# Mutating a nanobody against Gsl2998

The target is the Gsl2998 protein from Cyanophyceae.

Target sequence: MATIHFEAEGTTAYVMDGTILRDAMLEKRIDLYKGMAKVLNCGGVGQCGTCIVDILSGIEHCSERTPVEDQKLRKKPATYRLACQTLVNGEVRVRSKP

Starting nanobody, numbered sequentially along the chain: QVQLVESGGGSAQPGGSLRLSCAVSGSIDSIVYVGWFRQAPGKQRELVARISKYRGTINYADSVKGRFTISRDNGWNTVYLQSNSLKPEDSAVYYCNVVVIDPRTGALRSYWGQGTQVTVSS

Co-folded model of the target and the binder:
């Protein structure tokens, strides 16, 4: 079981191991996109890099970055992930729209 | 599409071994992860082991470290789980999992097998 703490929203999702982080966030109705990024929303497929989150703790419980993430987040700290590219398998704390 | 067929499950005595296999067919060039999950009655599915194809790294659940080994053939057409020193607590349905990235859209997609039962007698 994975436990996802959303710091900005003050809520917690309980999901099965292997869940895509974006799907957990949508289930909890967490807003994934900032202003202009909402206009450029790629439907959560990771092409435009708009579902950025910061893993505040528990990054060892996340799948490793994908090639898409390495490209899109090359100038961001290593704790930054694309929610649509991240699998969760344990306890993590996440800040949306960092 | 990717299709997955598990085999190699069955019964074992405590301390015994089983080798699980997962035949992977379909569009395998876009695989980013392969892995094994398990679900015991009344429990939620849990990760057992995963290989990151892109990173070349392997991750195990703490409960199986040192006892289970995930591997695959060179072509990524078969994924294995060598399950040694089996315990009754390892009794579960084991599912093969493959995660692909859609080359057109970049979206992740999970594929799951039908599962193979592993039963370790007490």
């Amino acid at each position: 079981m994975a436990t996802i703490h959303f710091e900005a929203e003050g809520t917690t999702a309980y999901v099965m191991d292997g869940t895509i982080l974006r799907d957990a966030m949508l289930e909890k109705r967490i807003d994934l996109y900032k202003g202009m990024a909402k206009v450029l929303n790629c439907g959560g497929v990771g092409q435009c890099g708009t579902c950025i989150v910061d893993i505040l703790s528990g990054i060892e419980h996340c799948s490793e970055r994908t090639p898409v993430e390495d490209q899109k987040l090359r100038k961001k700290p290593a704790t930054y992930r694309l929610a649509c590219q991240t699998l969760v398998n344990g306890e993590v704390r996440v800040r949306s729209k960092p | 599409q990717v299709q997955l067929v598990e085999s190699g499950g069955g019964s074992a005595q405590p301390g015994g071994s089983l080798r699980l296999s997962c035949a992977v067919s379909g569009s395998i060039d876009s695989i980013v992860y392969v892995g094994w999950f398990r679900q015991a009655p009344g429990k939620q599915r849990e990760l057992v082991a995963r290989i990151s194809k892109y990173r070349g790294t392997i991750n195990y659940a703490d409960s199986v470290k040192g006892r289970f080994t995930i591997s695959r053939d060179n072509g990524w057409n078969t994924v294995y789980l060598q399950s040694n020193s089996l315990k009754p607590e390892d009794s579960a349905v084991y599912y093969c999992n493959v995660v692909v990235i859609d080359p057109r859209t970049g979206a992740l997609r999970s594929y799951w097998g039908q599962g193979t039962q592993v039963t370790v007698s007490s």

All structures and outcomes here are computed predictions, and none has been tested by experiment.

## The CDR loops against target residues 63–70 and 85–87

The starting design is the first baseline. Its candidate Leu108Ala shortens a CDR3 leucine that rests against the target's Gln85 and Leu87. The prediction for Leu108Ala is weaker affinity, and the mutation is dropped. The variant has no reliable placement on the target, so its contacts cannot be read. A methyl group probably covers too little of the surface that leucine shields from water.

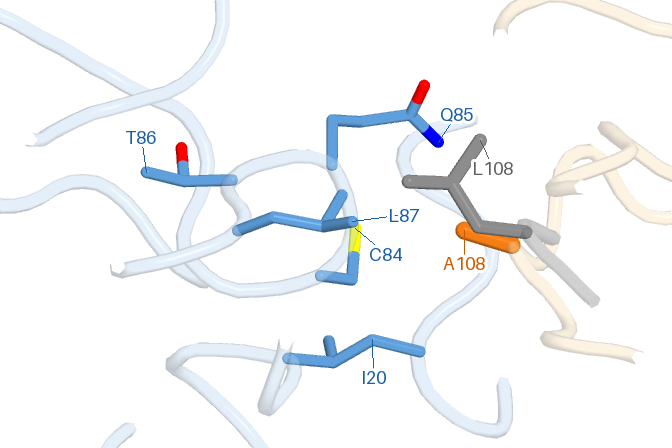
Leu108Ala near target Gln85 and Leu87, with the old side chain in gray, the new one in orange and target residues in blue. Each close-up shows one of several predicted models, with close polar atoms joined by dashes; only those that persist from model to model count as bonds in the text.

Tyr33Lys replaces a CDR1 tyrosine that lies against target Ser63 and Leu87 and hydrogen bonds to Ser63 and the Glu64 backbone. Versus the baseline, this variant is predicted to be much the weaker binder, and it is discarded. No dependable binding geometry emerges. A long, flexible, positively charged side chain may be hard to accommodate beside Leu87.

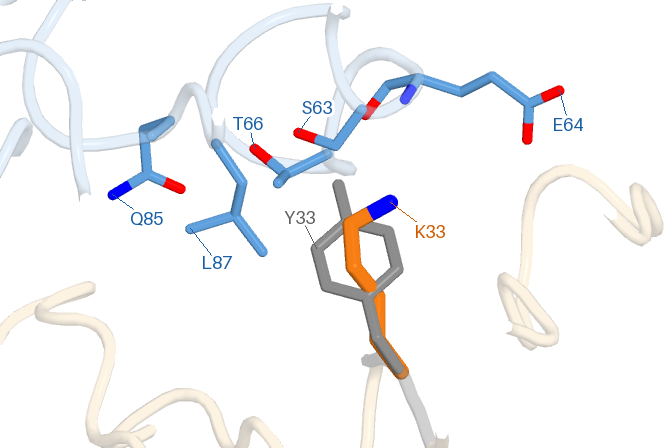
Tyr33Lys, laid onto the earlier design's pose, near target Ser63, Glu64 and Leu87.

Tyr33Asp exchanges the same tyrosine, with its contacts to target Ser63, Glu64 and Leu87, for a short acidic residue. It is expected to leave affinity about intact, so the baseline keeps Tyr33. Aspartate loses the hydrogen bonds but still meets Leu87, and the binder's Val99 now settles against that leucine too, perhaps compensating. The ring thus seems dispensable, and lysine's difficulty more likely lies in its length or the sign of its charge.

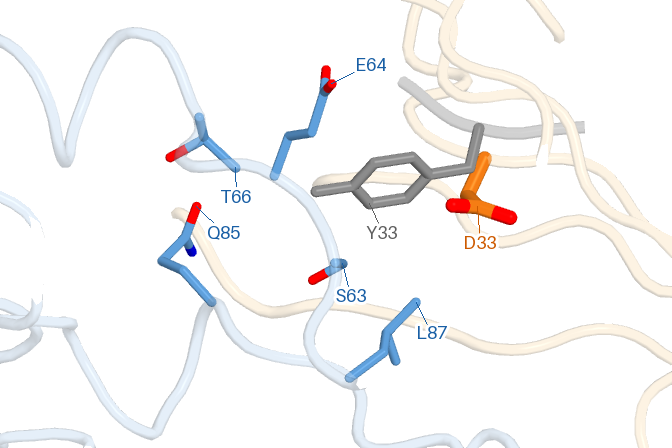
Tyr33Asp near target Ser63, Glu64 and Leu87.

In CDR2, Tyr54Asn removes a ring that lies across target Thr66, Pro67 and Asp70, where a loop enters a helix, and hydrogen bonds to Asp70. The mutation is predicted to leave the nanobody far less able to bind, and Tyr54 stays. The modelled complex becomes uncertain. Asparagine can form hydrogen bonds, but it probably lacks the reach and the broad face that suit tyrosine to packing against proline.

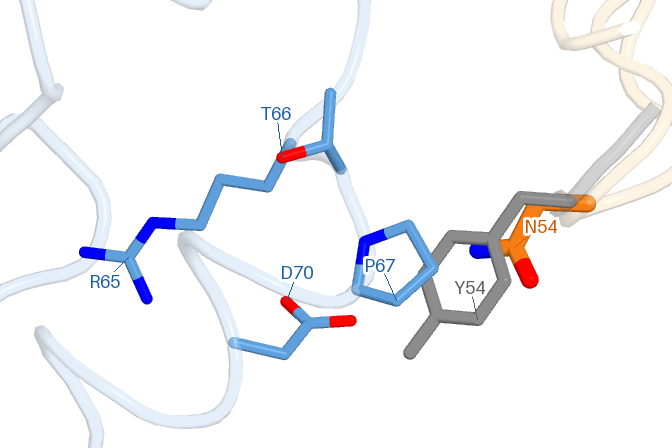
Tyr54Asn near target Thr66, Pro67 and Asp70.

Val99Gln alters a CDR3 valine that only grazes target Leu87. For Val99Gln, the computed result is a large loss of affinity, and the baseline stands. No trustworthy arrangement of the two proteins is found. A longer, polar side chain may crowd Leu87 or disturb the base of CDR3, so a light contact need not mean a permissive position.

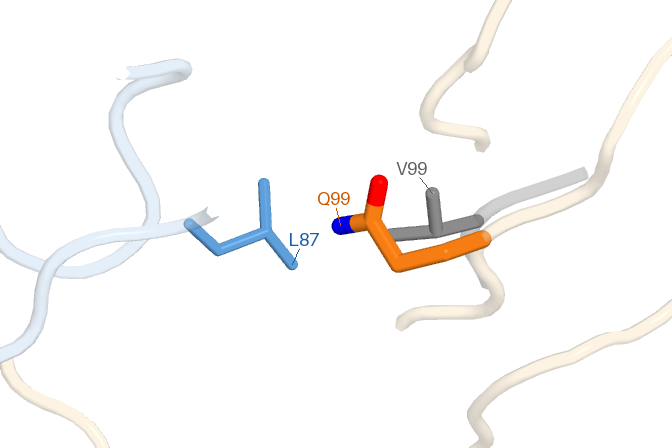
Val99Gln near target Leu87.

## CDR3 positions 107 and 108

Ala107Gly removes a CDR3 methyl group that sits against target Val45. Compared with the baseline, the variant is predicted to be the stronger binder, and it becomes the new baseline. Gly107 gives up Val45 and lightly touches Cys84 and Gln85. Such faint contacts hardly explain the gain. Glycine takes little room and allows backbone angles that other residues resist, which may help the loop fit against the target.

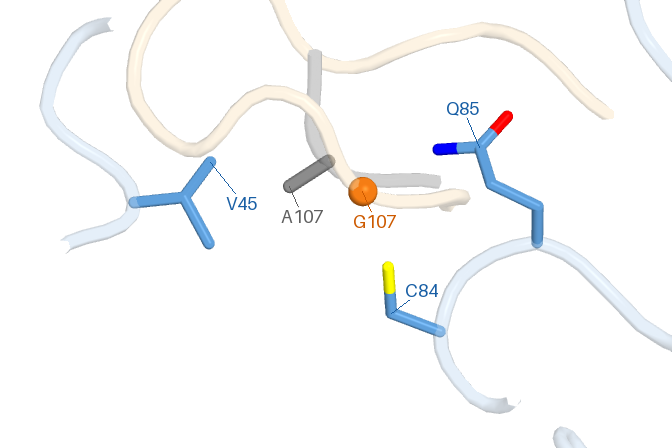
Ala107Gly near target Val45, Cys84 and Gln85.

Gly107Asp adds an acidic side chain to this glycine, which brushes target Cys84 and Gln85. It is expected to lower affinity sharply, so Gly107 is retained. Asp107 does form a salt bridge with target Arg22. That pairing presumably fails to repay the cost of added bulk, lost backbone freedom or stripping water from a charge. A new salt bridge alone is poor evidence of a better design.

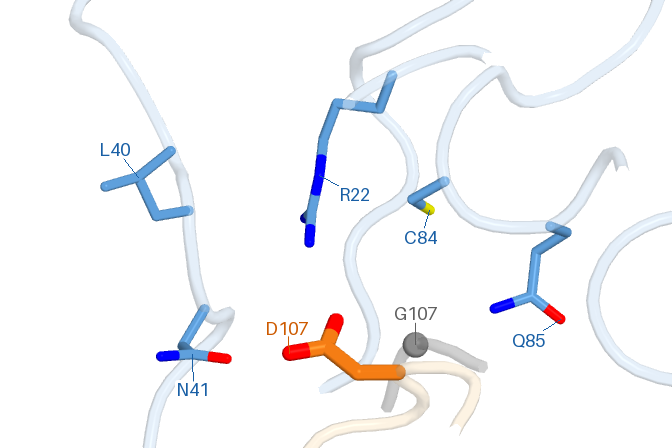
Gly107Asp near target Arg22, Cys84 and Gln85.

Leu108Gln changes a leucine that, in the present baseline, nestles against target Ile20 as well as Gln85 and Leu87. The variant is predicted to be far less able to bind and is set aside. Its position on the target is unresolved. Glutamine is roughly leucine's size, which suggests that filling the space is insufficient: Ile20 and Leu87 offer a polar amide little in return for the water it loses.

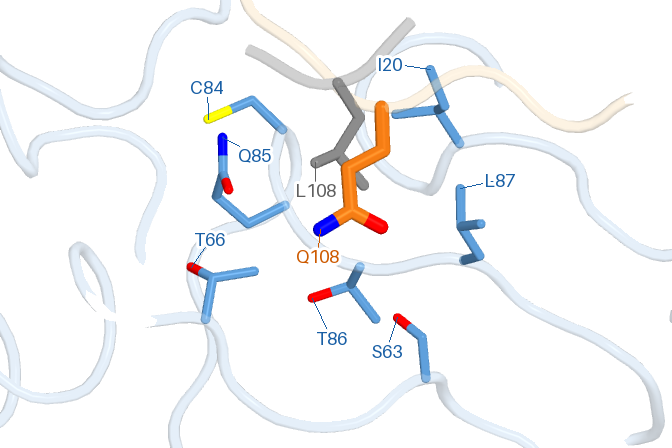
Leu108Gln near target Ile20, Gln85 and Leu87.

## CDR2 beside target Ser63, Glu64 and Asn89

Ser52Tyr enlarges a small CDR2 residue that rests on target Glu64. The forecast for Ser52Tyr is much weaker affinity, and serine is kept. Tyr52 contacts Ser63 and Glu64 and hydrogen bonds to the Glu64 backbone. Elsewhere, the binder's Arg55 and Thr105 gain hydrogen bonds to the backbones of target Arg65 and Val45, respectively. However, the binder's Tyr33 loses its hold on Ser63 and Glu64. The new ring appears to compete with its neighbor for the same site, and may strain the fit.

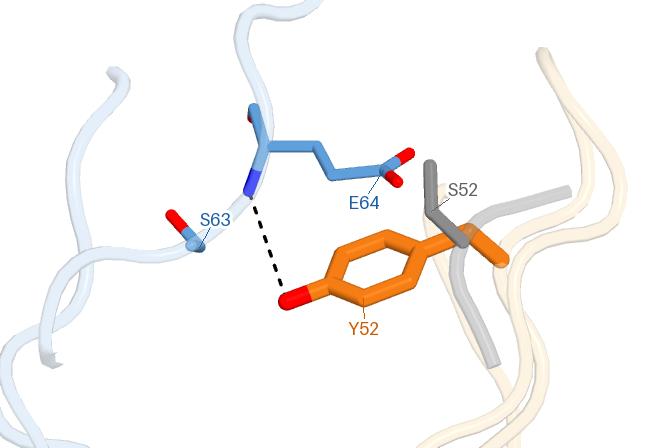
Ser52Tyr near target Ser63 and Glu64.

Arg50Lys replaces a CDR2 arginine that hydrogen bonds to target Asn89. Versus the baseline, this candidate is likely to be the weaker binder in the model, and it is not adopted. Lys50 only skims Ser63 and Asn89. The binder's Arg55 gains a salt bridge to target Glu64, while its Tyr54 loses packing against Asp70. Lysine retains a positive charge without the hydrogen bond, perhaps leaving that charge poorly satisfied.

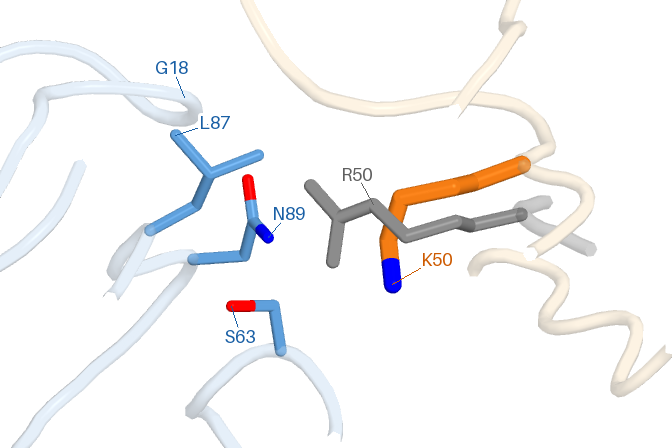
Arg50Lys near target Ser63, Leu87 and Asn89.

Arg50Gln puts a neutral amide in place of the same arginine, the partner of target Asn89. It is expected to raise affinity and joins Gly107 in the baseline. Gln50 makes only light contact with Ser63, Leu87 and Asn89. The binder's framework residue Gln44 gains contact with target Met16, and its Thr57 loses a hydrogen bond to target Glu64. Since both replacements give up the bond to Asn89, its loss cannot be what separates them. An uncharged residue may simply be easier to place beside Leu87.

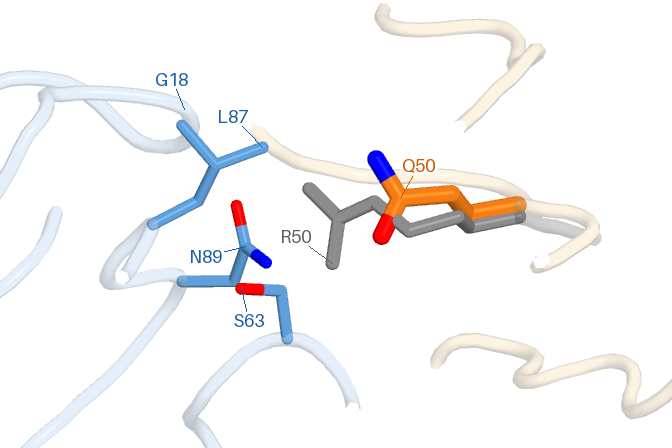
Arg50Gln near target Ser63, Leu87 and Asn89.

## CDR3 along the target's cysteine-bearing loops

Thr105Ser trims a methyl group from a CDR3 residue that now just reaches target Gly43 and Val45. The variant is predicted to be about as able to bind as the baseline, which keeps threonine. Ser105 instead brushes Cys42. Swapping one marginal contact for another suggests that the methyl group contributes little.

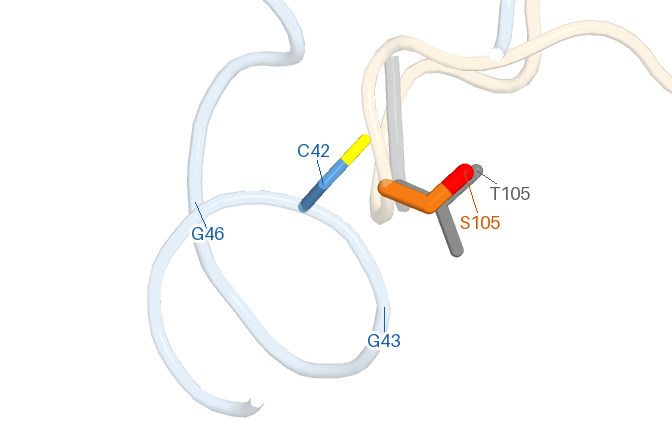
Thr105Ser near target Cys42 and Gly43.

Leu108Glu returns to the leucine that packs against target Ile20, Gln85 and Leu87 and now also makes a backbone-to-backbone hydrogen bond with Cys84. For Leu108Glu, the prediction is a steep fall in affinity, and the mutation is rejected. The variant lacks a credible bound position. Glutamate has the same backbone groups available, so the likely problem is burying a carboxylate against a largely nonpolar patch.

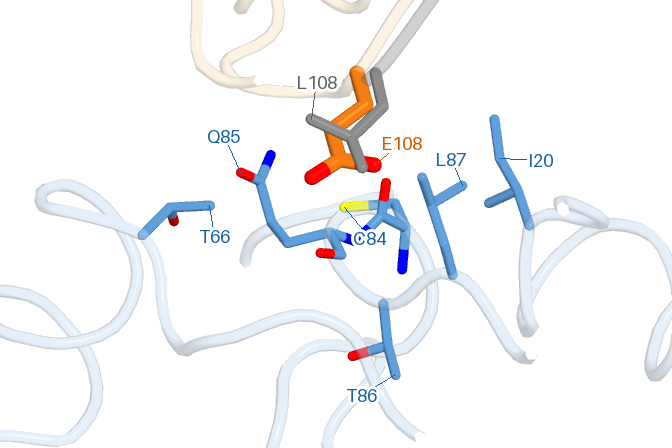
Leu108Glu near target Ile20, Cys84, Gln85 and Leu87.

Leu108His offers a ring in place of leucine's contacts with target Ile20, Cys84, Gln85 and Leu87. Relative to the baseline, it is predicted to be a far weaker binder, and Leu108 remains. Here too the complex cannot be modelled with confidence. Imidazole is flat and polar, whereas leucine is branched and hydrophobic. Together, the alanine, glutamine, glutamate and histidine variants suggest that this position needs both bulk and nonpolar character.

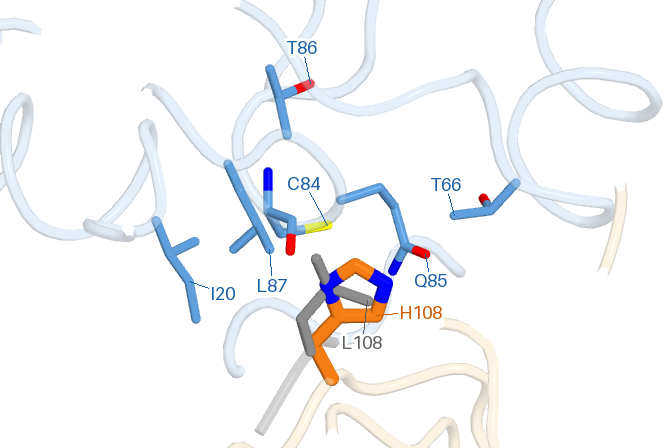
Leu108His near target Ile20, Cys84, Gln85 and Leu87.

Ile101Val shortens a CDR3 side chain that makes glancing contact with target Val68 and Gln85. It is expected to lower affinity, so isoleucine is retained. Val101 has no persistent contact with the target, and the binder's Gln44 loses its packing against target Met16. Isoleucine's extra carbon may provide just enough reach to steady the binder's orientation.

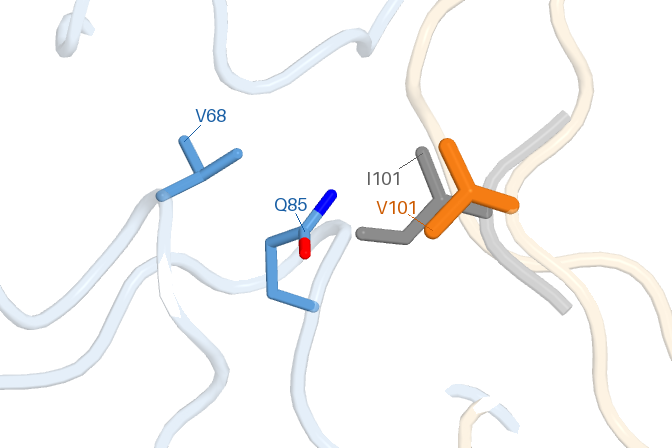
Ile101Val near target Val68 and Gln85.

## Positions across CDR2, CDR3 and CDR1

Arg55Lys changes a CDR2 arginine that lies along target Glu64 and forms a salt bridge with Asp70. The variant is predicted to leave the nanobody better able to bind, and Lys55 enters the baseline alongside Gln50 and Gly107. Lysine preserves both the packing and the salt bridge, so the contacts do not explain the gain. Its slimmer tip may fit more easily between the acidic residues. Unlike at position 50, its charge here has an acidic partner.

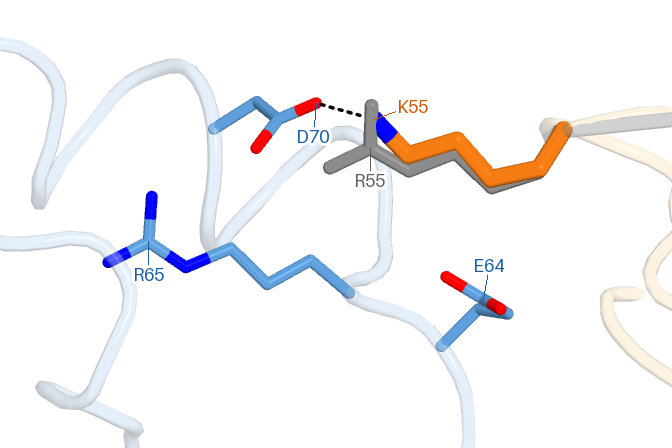
Arg55Lys near target Glu64, Arg65 and Asp70.

Val99Arg places a long, charged side chain at the CDR3 position where valine lightly meets target Leu87. The computed effect of Val99Arg is greatly weakened affinity, and valine stays. No convincing complex is obtained. As with glutamine, extra length and polarity seem ill suited to this spot, although the two effects cannot be separated.

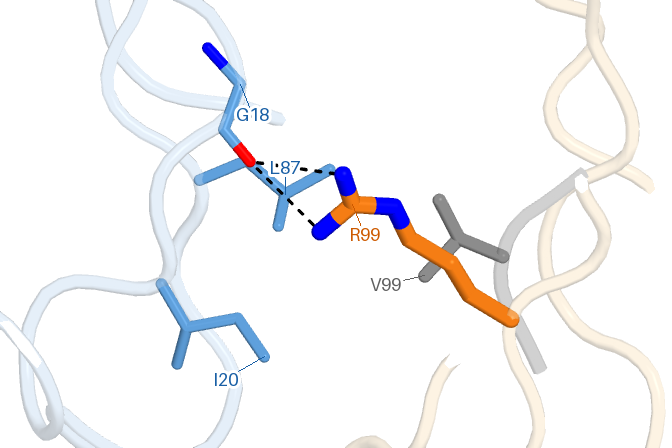
Val99Arg near target Gly18, Ile20 and Leu87.

Val34Ala shrinks a CDR1 residue that has no lasting contact with the target. Versus the baseline, the variant is predicted to be the weaker binder, and it is not kept. Ala34 makes no steady contact either, so the interface offers no direct explanation. Valine may support the nanobody's own fold and thereby position its neighbor Tyr33.

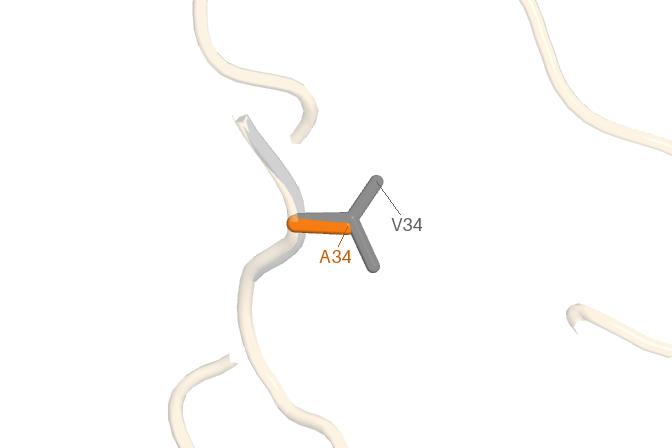
Val34Ala, with no target residue close enough to be drawn.

## What the target asks of a binder

The best design is Arg50Gln/Arg55Lys/Ala107Gly. It is predicted to bind far better than the starting nanobody, and its interface is modelled with confidence.

Final sequence: QVQLVESGGGSAQPGGSLRLSCAVSGSIDSIVYVGWFRQAPGKQRELVAQISKYKGTINYADSVKGRFTISRDNGWNTVYLQSNSLKPEDSAVYYCNVVVIDPRTGGLRSYWGQGTQVTVSS

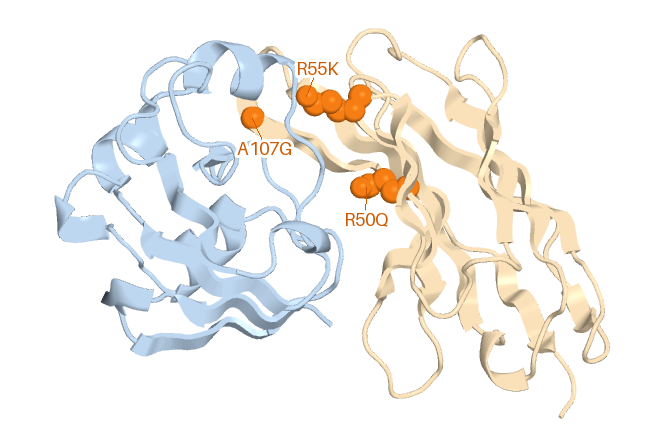
The final complex, with the target in pale blue, the binder in pale orange and the side chains that differ from the start as orange spheres.

The predictions favor a bulky hydrophobic residue, leucine among those tried, at binder position 108 against target Ile20, Gln85 and Leu87. Before it, they favor glycine at 107, in a loop whose residues 105, 106 and 108 use their backbones to hydrogen bond with target Gly43, Gln85 and Cys84, respectively. In CDR2, they favor tyrosine at 54 across target Thr66, Pro67 and Asp70, lysine at 55 paired with Asp70, a small residue at 52 and neutral glutamine at 50.

Binder Tyr33 contacts target Ser63, Glu64 and Leu87, although aspartate is predicted to serve about as well, as is serine at 105. The binder's Val34, Val99 and Ile101 are worth keeping despite making little or no contact. Its framework residues Phe37, Gln44, Arg45 and Leu47 engage the target around Met16 to Gly18, but their preferences are untested.

The predictions argue against shrinking binder residues 34, 54, 101 or 108, putting polar or charged replacements at 99 or 108, and placing lysine at 33 or 50. They also disfavor a large ring at 52 and aspartate at 107, even though each creates an attractive-looking new contact.